# Minibinder mutations against a Drosophila cubilin CUB domain

A tryptophan at the start of a short strand marked the binding site on the target, a CUB domain of the Drosophila melanogaster cubilin homolog. The 75-residue starting binder paired its third strand with that strand, while its second helix and second strand made flanking contacts. All structures and changes in binding were computed, and none was checked by experiment.

Target sequence: CGGIISRTSMVESPVQHTDNTLPPGSDCYWNLTAPAGYKFNIKFLFIDFEANSNCAYDGVEVFSGPIPDERYRWGRFCGRINEDLPLISIPQERGIIHSFSDDRDPSRGFRALVRVM

Starting binder and first lead: MKKKEVFESLDDLEEEYKGSRSVLKALERMLEILEALTKIKDAVVEYDPETGELELKWENENGDLGIAQMNVPLD

A model of the two together, with the target as the first chain:
């Protein structure tokens, strides 16, 4: 799962065909990669992960940089969010979307529109 | 707590940490999220200066729980 995102596209959790839920122990990385001078916007369309304190075990997180390091972490989301969240801006040509879940409860994962600007 | 009271909590955090640009930036992002959340029944914001963890939790009118979490770089 995961991959390289270098043009405007929809990014979504890979789900089991049978019930459209995340496979147990999901751990997926999408590398947002564009030529110098480009930027990204991320618009989450929905988020559905088991709610947990600080989204420590389940959720989707965004890094505004080339590696998944604490200093680049924009934030994490978990729980069931269908509300219209604000755009997340990545002001450079490298970013990361990381989704993770344990093997406890099934959930739908996420769907996001990533725009290269 | 009500959305209005959560805004007041964020204002209190802004005043308490007005000397920290990184905390203020994270609070600004959290304010944008809270502003965009319509139709919520309840919400709470918490900040732990020891870990730099800033967390917004809310419950919408359908009973769904949502969480947004950010790490504030320790200065």
């Amino acid at each position: 799962c995961g991959g390289i995102i270098s043009r405007t596209s929809m990014v979504e959790s890979p789900v089991q065909h049978t019930d459209n839920t995340l496979p147990p122990g999901s751990d997926c990385y999408w590398n947002l990669t564009a030529p110098a001078g480009y930027k990204f916007n991320i618009k989450f369309l929905f988020i559905d992960f088991e709610a947990n304190s600080n989204c420590a075990y389940d959720g989707v997180e965004v890094f505004s940089g080339p590696i998944p390091d604490e200093r680049y972490r924009w934030g994490r989301f978990c729980g069931r969010i269908n509300e219209d969240l604000p755009l997340i801006s990545i002001p450079q040509e490298r970013g990361i979307i990381h989704s993770f879940s344990d093997d406890r409860d099934p959930s739908r994962g996420f769907r996001a529109l990533v725009r290269v600007m | 707590m009500k959305k209005k009271e959560v805004f007041e909590s964020l204002d209190d955090l802004e005043e308490e940490y007005k000397g920290s640009r990184s905390v203020l930036k994270a609070l600004e992002r959290m304010l944008e999220i809270l502003e965009a959340l319509t139709k919520i029944k309840d919400a709470v914001v918490e900040y732990d200066p020891e870990t730099g963890e800033l967390e917004l939790k809310w419950e919408n009118e359908n009973g769904d729980l949502g969480i947004a979490q950010m790490n504030v770089p320790l200065d």

1. The sequence containing G66H was predicted to bind far more loosely than the starting binder. G66, in the pairing strand, had only grazed target C78, G79, R80 and I81. The mutant had no reliable bound structure, which suggested that a histidine ring did not fit where the two backbones met.

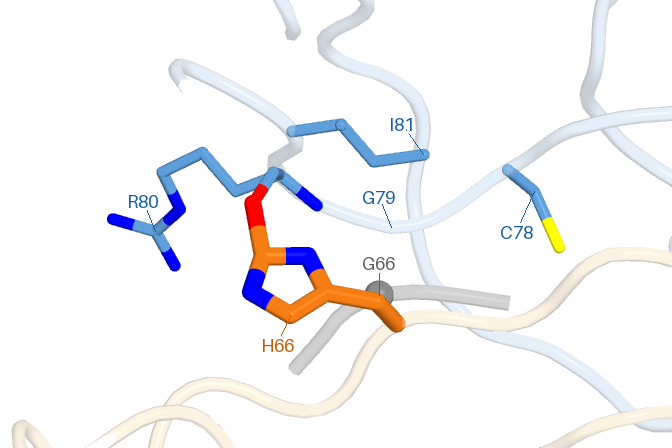
G66H beside target C78, G79, R80 and I81, with the old side chain gray, the new one orange and target residues blue. Each close-up shows one of several predicted models, with close polar atoms joined by dashes; some don't hold up in repeat predictions, and the text doesn't count them.

2. R29M/E53H/M70N was expected to make binding much weaker. M29 still lay against target W74, and H53 kept the hydrogen bond to target N54. N70, in the pairing strand, traded packing against W74 for a hydrogen bond to its backbone. Losing nonpolar cover on the tryptophan may have hurt, though no mutation was tested alone.

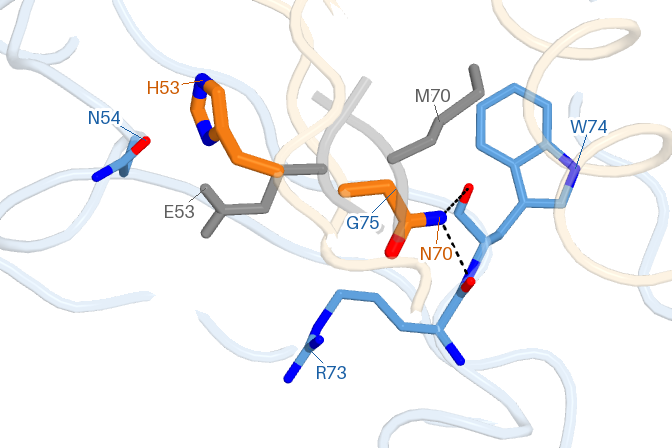
M70N and E53H with target N54, R73, W74 and G75.

3. Carrying I33M/A36S/E55M, the binder was predicted to bind worse than the current lead. In the second helix, M33 kept the contacts with target F77 and P86, and S36 gained a hydrogen bond to the backbone of target D84. In the second strand, M55 lost the bond to the backbone of target N54. The effects could not be separated.

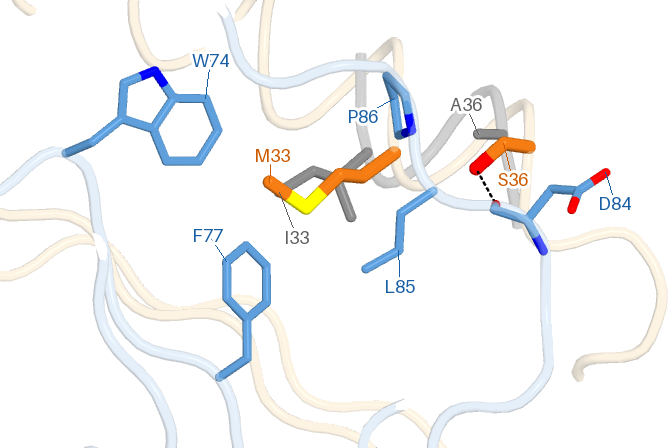
I33M and A36S with target W74, F77, D84, L85 and P86.

4. Grafting I33V onto the current lead left its modelled grip about the same. The shorter side chain reached target P86 but no longer F77. New contacts, from binder R29 to the backbone of target R73 and from binder A36 to target L85, may have compensated.

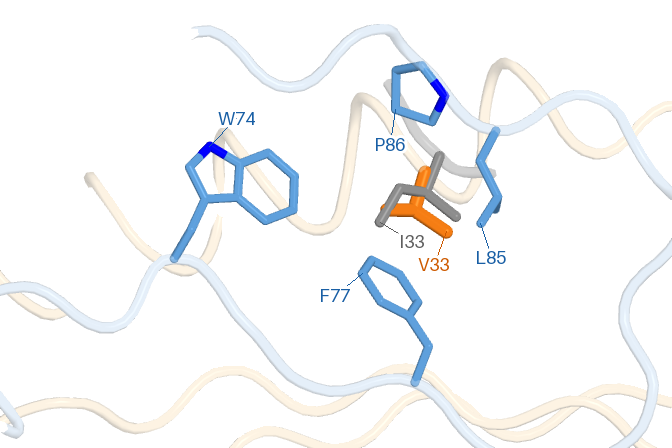
I33V with target W74, F77, L85 and P86.

5. For G66E, the computed result was far weaker binding. Glutamate, like histidine, gave no dependable bound structure. Since two such different side chains behaved alike, lack of room beside target C78 to I81 seemed a likelier cause than charge.

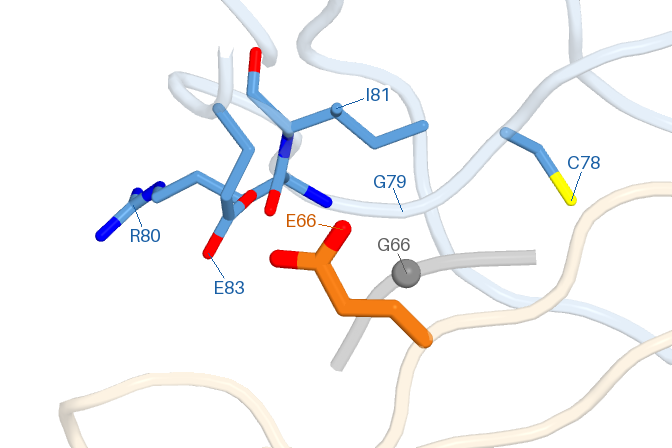
G66E laid onto the earlier design's pose, with target C78, G79, R80, I81 and E83.

6. Swapping in Q69V/M70V/L74Y gave a stronger predicted binder, which became the current lead. V69 kept its backbone bond to target R76 and added packing against it, while V70 still covered target W74. Binder loop position 74, previously without a steady contact, now hydrogen-bonded to target E70 and lay against target E70 and R71. Binder N71 gained a backbone bond to target W74, and binder E53 left target N54 for a salt bridge with R76. Valine's preference for strands and tyrosine's reach could both have helped.

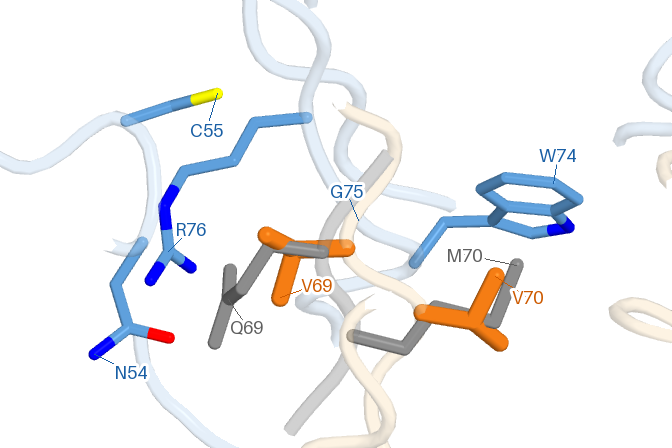
Q69V and M70V with target N54, C55, W74, G75 and R76.

7. The mutant containing R29M/E55A/V70K was modelled as binding more loosely than the new lead. M29 and K70 both stayed against target W74, and K70 also bonded to its backbone. However, A55 lost the hydrogen bond to target N54, and binder Y74 lost its packing against target E70 and R71. No single cause stood out.

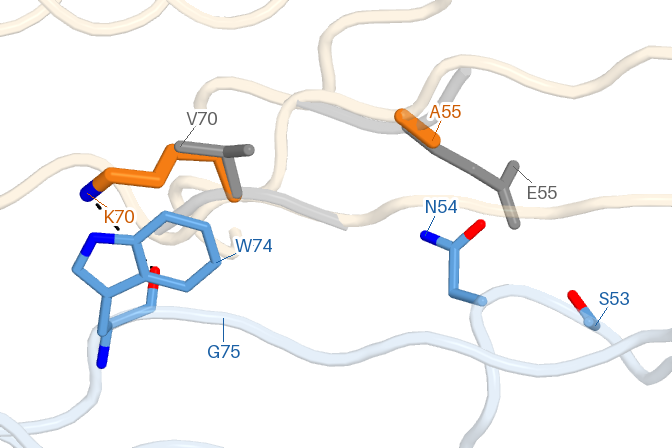
V70K and E55A with target S53, N54, W74 and G75.

8. There was reason to expect that L65K made binding stronger, and it was carried into the current lead. This pairing-strand residue kept its backbone bond to target R80 and gave up packing against target A51. The contacts did not explain the gain, although a positive charge might suit a target with several acidic residues around the site.

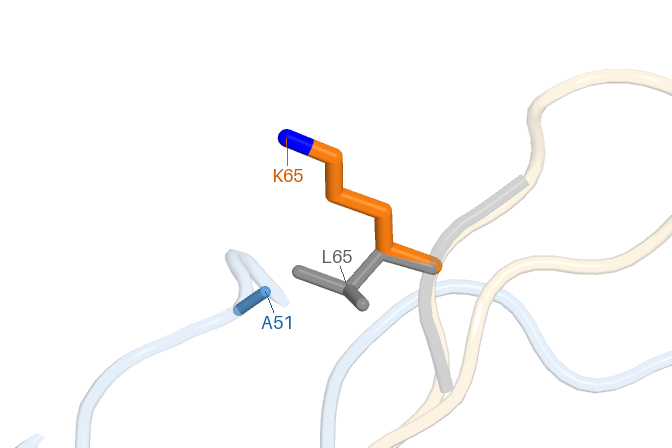
L65K with target A51.

9. With D64E, the binder was predicted to bind much like the current lead. Both acids, early in the pairing strand, lay against target R80 and formed a salt bridge with it. The flexible arginine apparently accommodated either length. The lead kept D64.

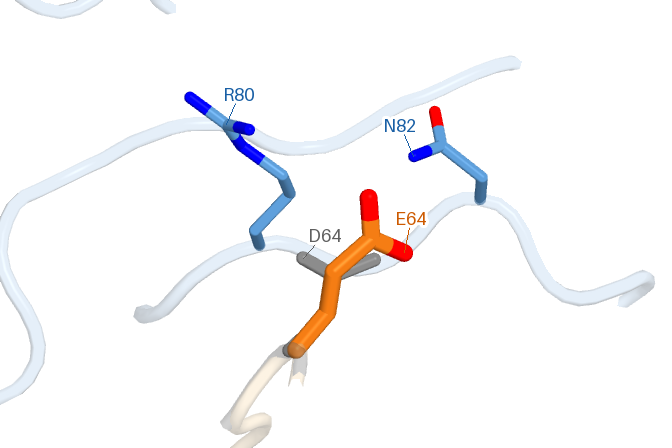
D64E with target R80 and N82.

10. Adding E55K/A68G/V69I left the computed grip essentially unchanged, and the mutations were not kept. K55 hydrogen-bonded to target N54 and the backbone of target S53, and I69 extended its packing to target C55. G68 lost most of alanine's contact with target F77, so gains and losses may have cancelled.

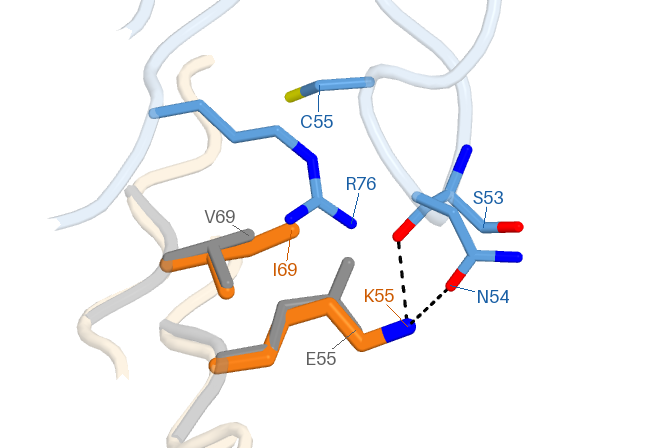
V69I and E55K with target S53, N54, C55 and R76.

11. For I33V, now on the updated lead, the calculation gave weaker binding. Valine again held target P86 and lost F77, but the extra contacts of mutant 4 did not appear. That may be why a mutation tolerated in one background carried a cost in another.

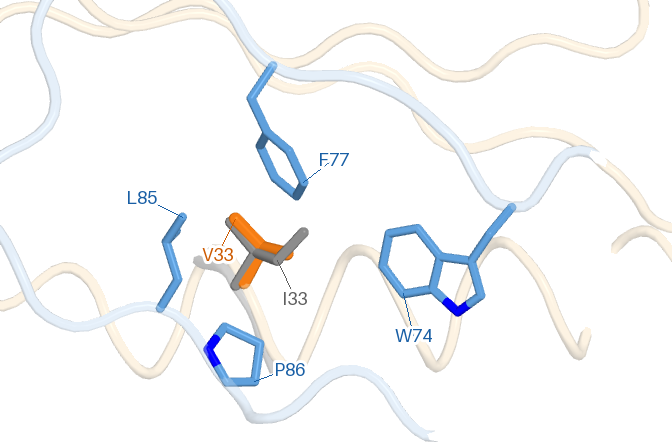
I33V with target W74, F77, L85 and P86.

12. Swapping in E32I left a far weaker predicted binder. Both side chains rested against target P86 from the second helix. Elsewhere, binder I33 gained contact with target W74 while binder V70 and N71 lost their packing against it, suggesting that the helix had resettled at the pairing strand's expense.

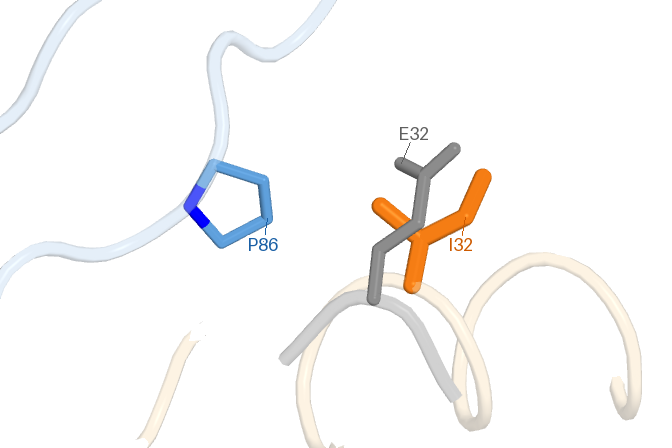
E32I with target P86.

13. The sequence containing R29Q/V70P/N71S was predicted to bind much more loosely. Q29 still met target W74 and S71 kept the backbone bond to it, but P70 only brushed the tryptophan. Proline lacks a backbone NH and suits strands poorly, making it a plausible but unproven cause.

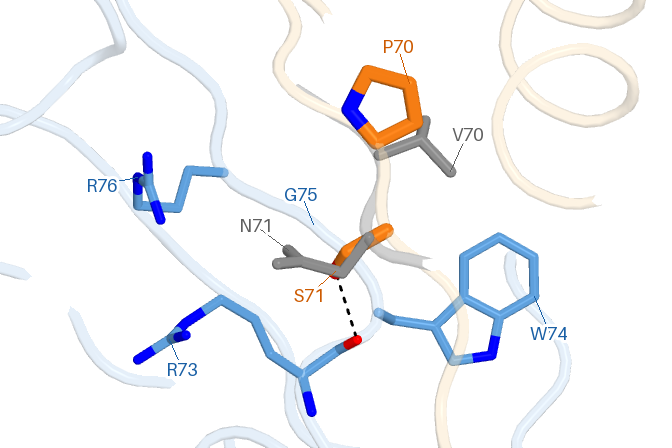
N71S and V70P with target R73, W74, G75 and R76.

14. R29W was expected to make binding far weaker. From the second helix, arginine had met only target W74, whereas tryptophan also reached target F77, P86 and I88 and bonded to the backbones of P86 and L87. Meanwhile, binder E55, I67 and N71 lost packing against target N54, N52 and R73, respectively. The large ring seemed to gain its local contacts by disturbing the wider fit.

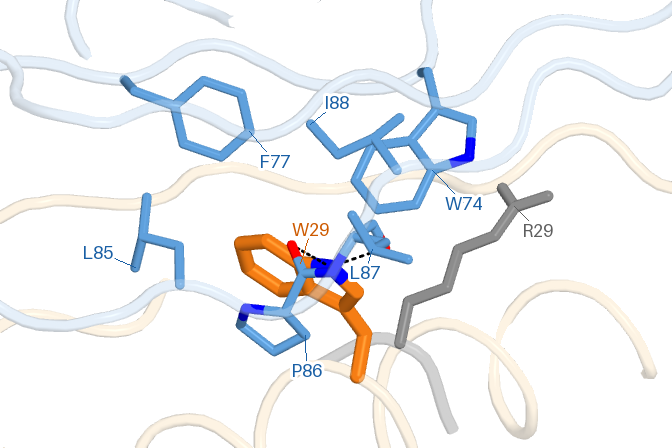
R29W with target W74, F77, L85, P86, L87 and I88.

15. Carrying E32S/I33V/I67V, the binder was computed to bind far worse than the current lead. S32 still touched target P86, but V33 lost target F77. In the pairing strand, V67 kept target C55 and C78 but no longer reached A51 or N52. I33V alone had cost less, so the other two truncations probably added to the damage.

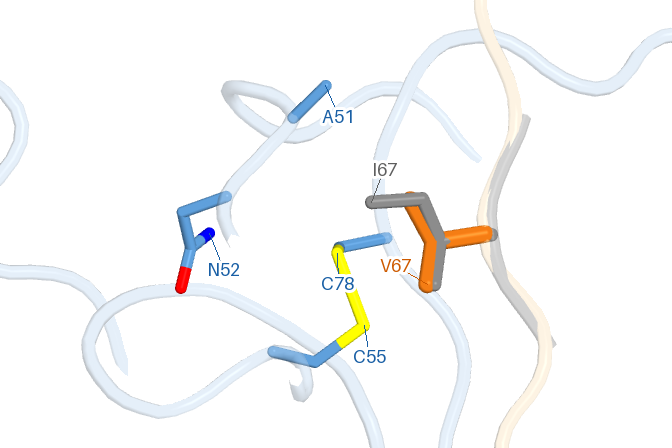
I67V with target A51, N52, C55 and C78.

16. Grafting K65R/G66I/N71S onto the current lead greatly loosened its predicted grip. R65 and S71 kept their backbone bonds. I66 pressed against target I47 and I81, while binder E32 and I33 came away from target P86. As with the other replacements for G66, added bulk probably disrupted the seating, although it was not isolated here.

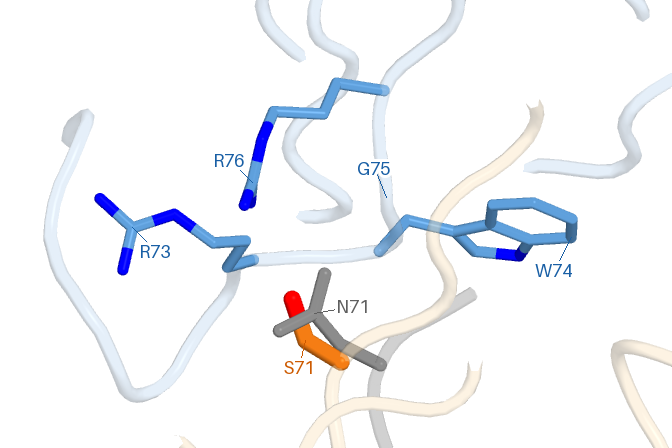
N71S with target R73, W74, G75 and R76.

17. For A68M, the prediction was far weaker binding. Alanine had sat against target F77 in the middle of the pairing strand. Methionine also reached target W74, but binder V70 and N71 lost their packing there and binder E32 lost target P86. The longer side chain may have acted as a wedge.

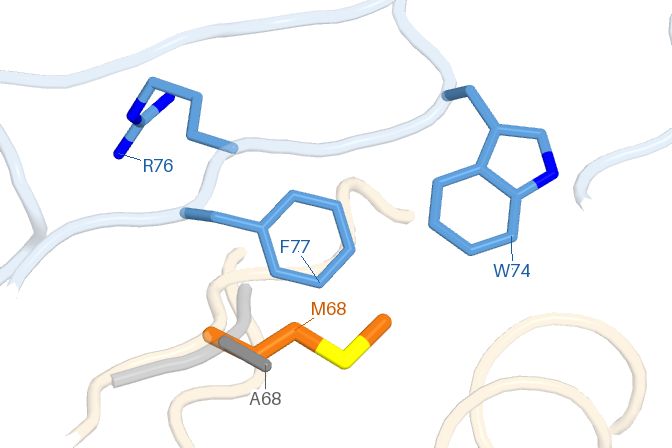
A68M with target W74, R76 and F77.

18. Swapping in E55T gave about as good a predicted binder, and the lead was retained. Threonine lost the hydrogen bond to the backbone of target N54 and most of the packing, but nearby binder K57 formed a bond to N54. That asparagine could apparently be served from more than one position.

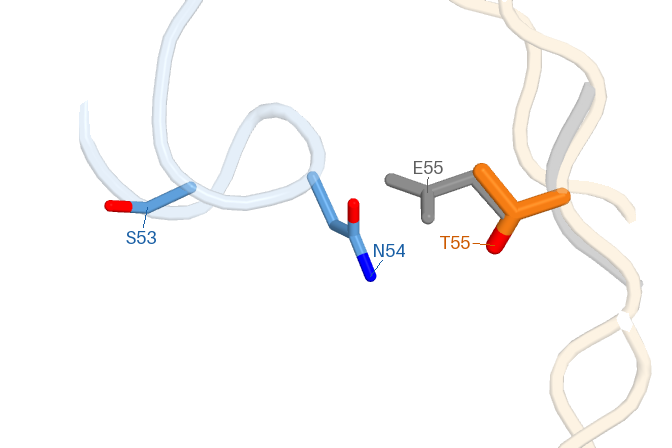
E55T with target S53 and N54.

19. The sequence containing D64P/K65R/N71S was predicted to bind more loosely. R65 and S71 preserved the backbone pairing. P64 still touched target R80 but could not form the salt bridge, and binder N60 lost its hydrogen bond to target E83. Those polar losses offered a reasonable explanation, though none of the three mutations was tried alone.

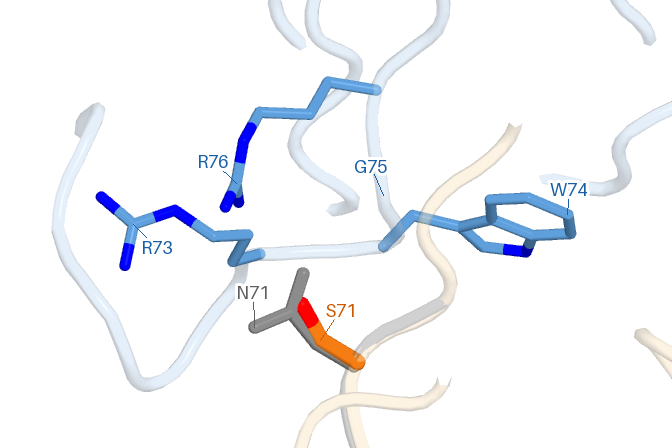
N71S with target R73, W74, G75 and R76.

The best design was mutant 8, which combined Q69V/M70V/L74Y with L65K. It was predicted to bind far better than the starting binder, and its interface was modelled with confidence.

Final sequence: MKKKEVFESLDDLEEEYKGSRSVLKALERMLEILEALTKIKDAVVEYDPETGELELKWENENGDKGIAVVNVPYD

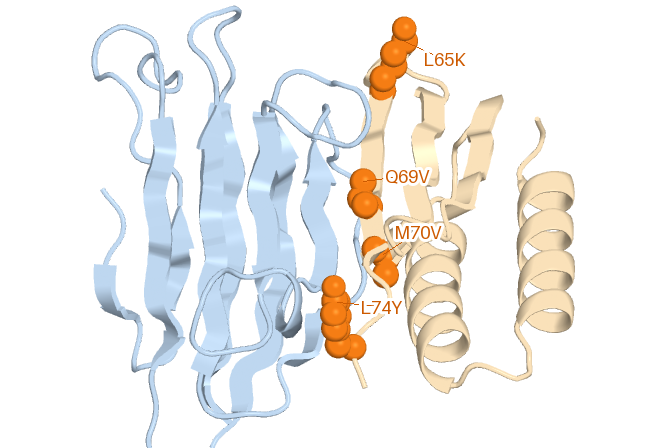
The whole final complex, with the target pale blue, the binder pale orange and side chains that differ from the start as orange spheres.

Overall, the predictions favored a binder strand whose backbone paired at positions 65, 67, 69 and 71 with target R80, C78, R76 and W74. Along it they favored lysine at 65, glycine at 66, a small residue at 68, and isoleucine at 67 reaching target A51, N52, C55 and C78. Valines at 69 and 70 and a tyrosine at 74, facing target E70 and R71, were favored as a set. Either acid at binder position 64 served target R80, and binder position 55 tolerated some variation.

In the binder helix, the predictions favored keeping R29 against target W74, E32 against P86, and I33 across F77 and P86. They argued against any side chain at 66, added bulk at 29 or 68, isoleucine at 32 and, less certainly, proline in the pairing strand, a polar residue at 70 or a shorter one at 67. New local contacts tended not to improve predicted binding when they came at the cost of packing along the paired strands.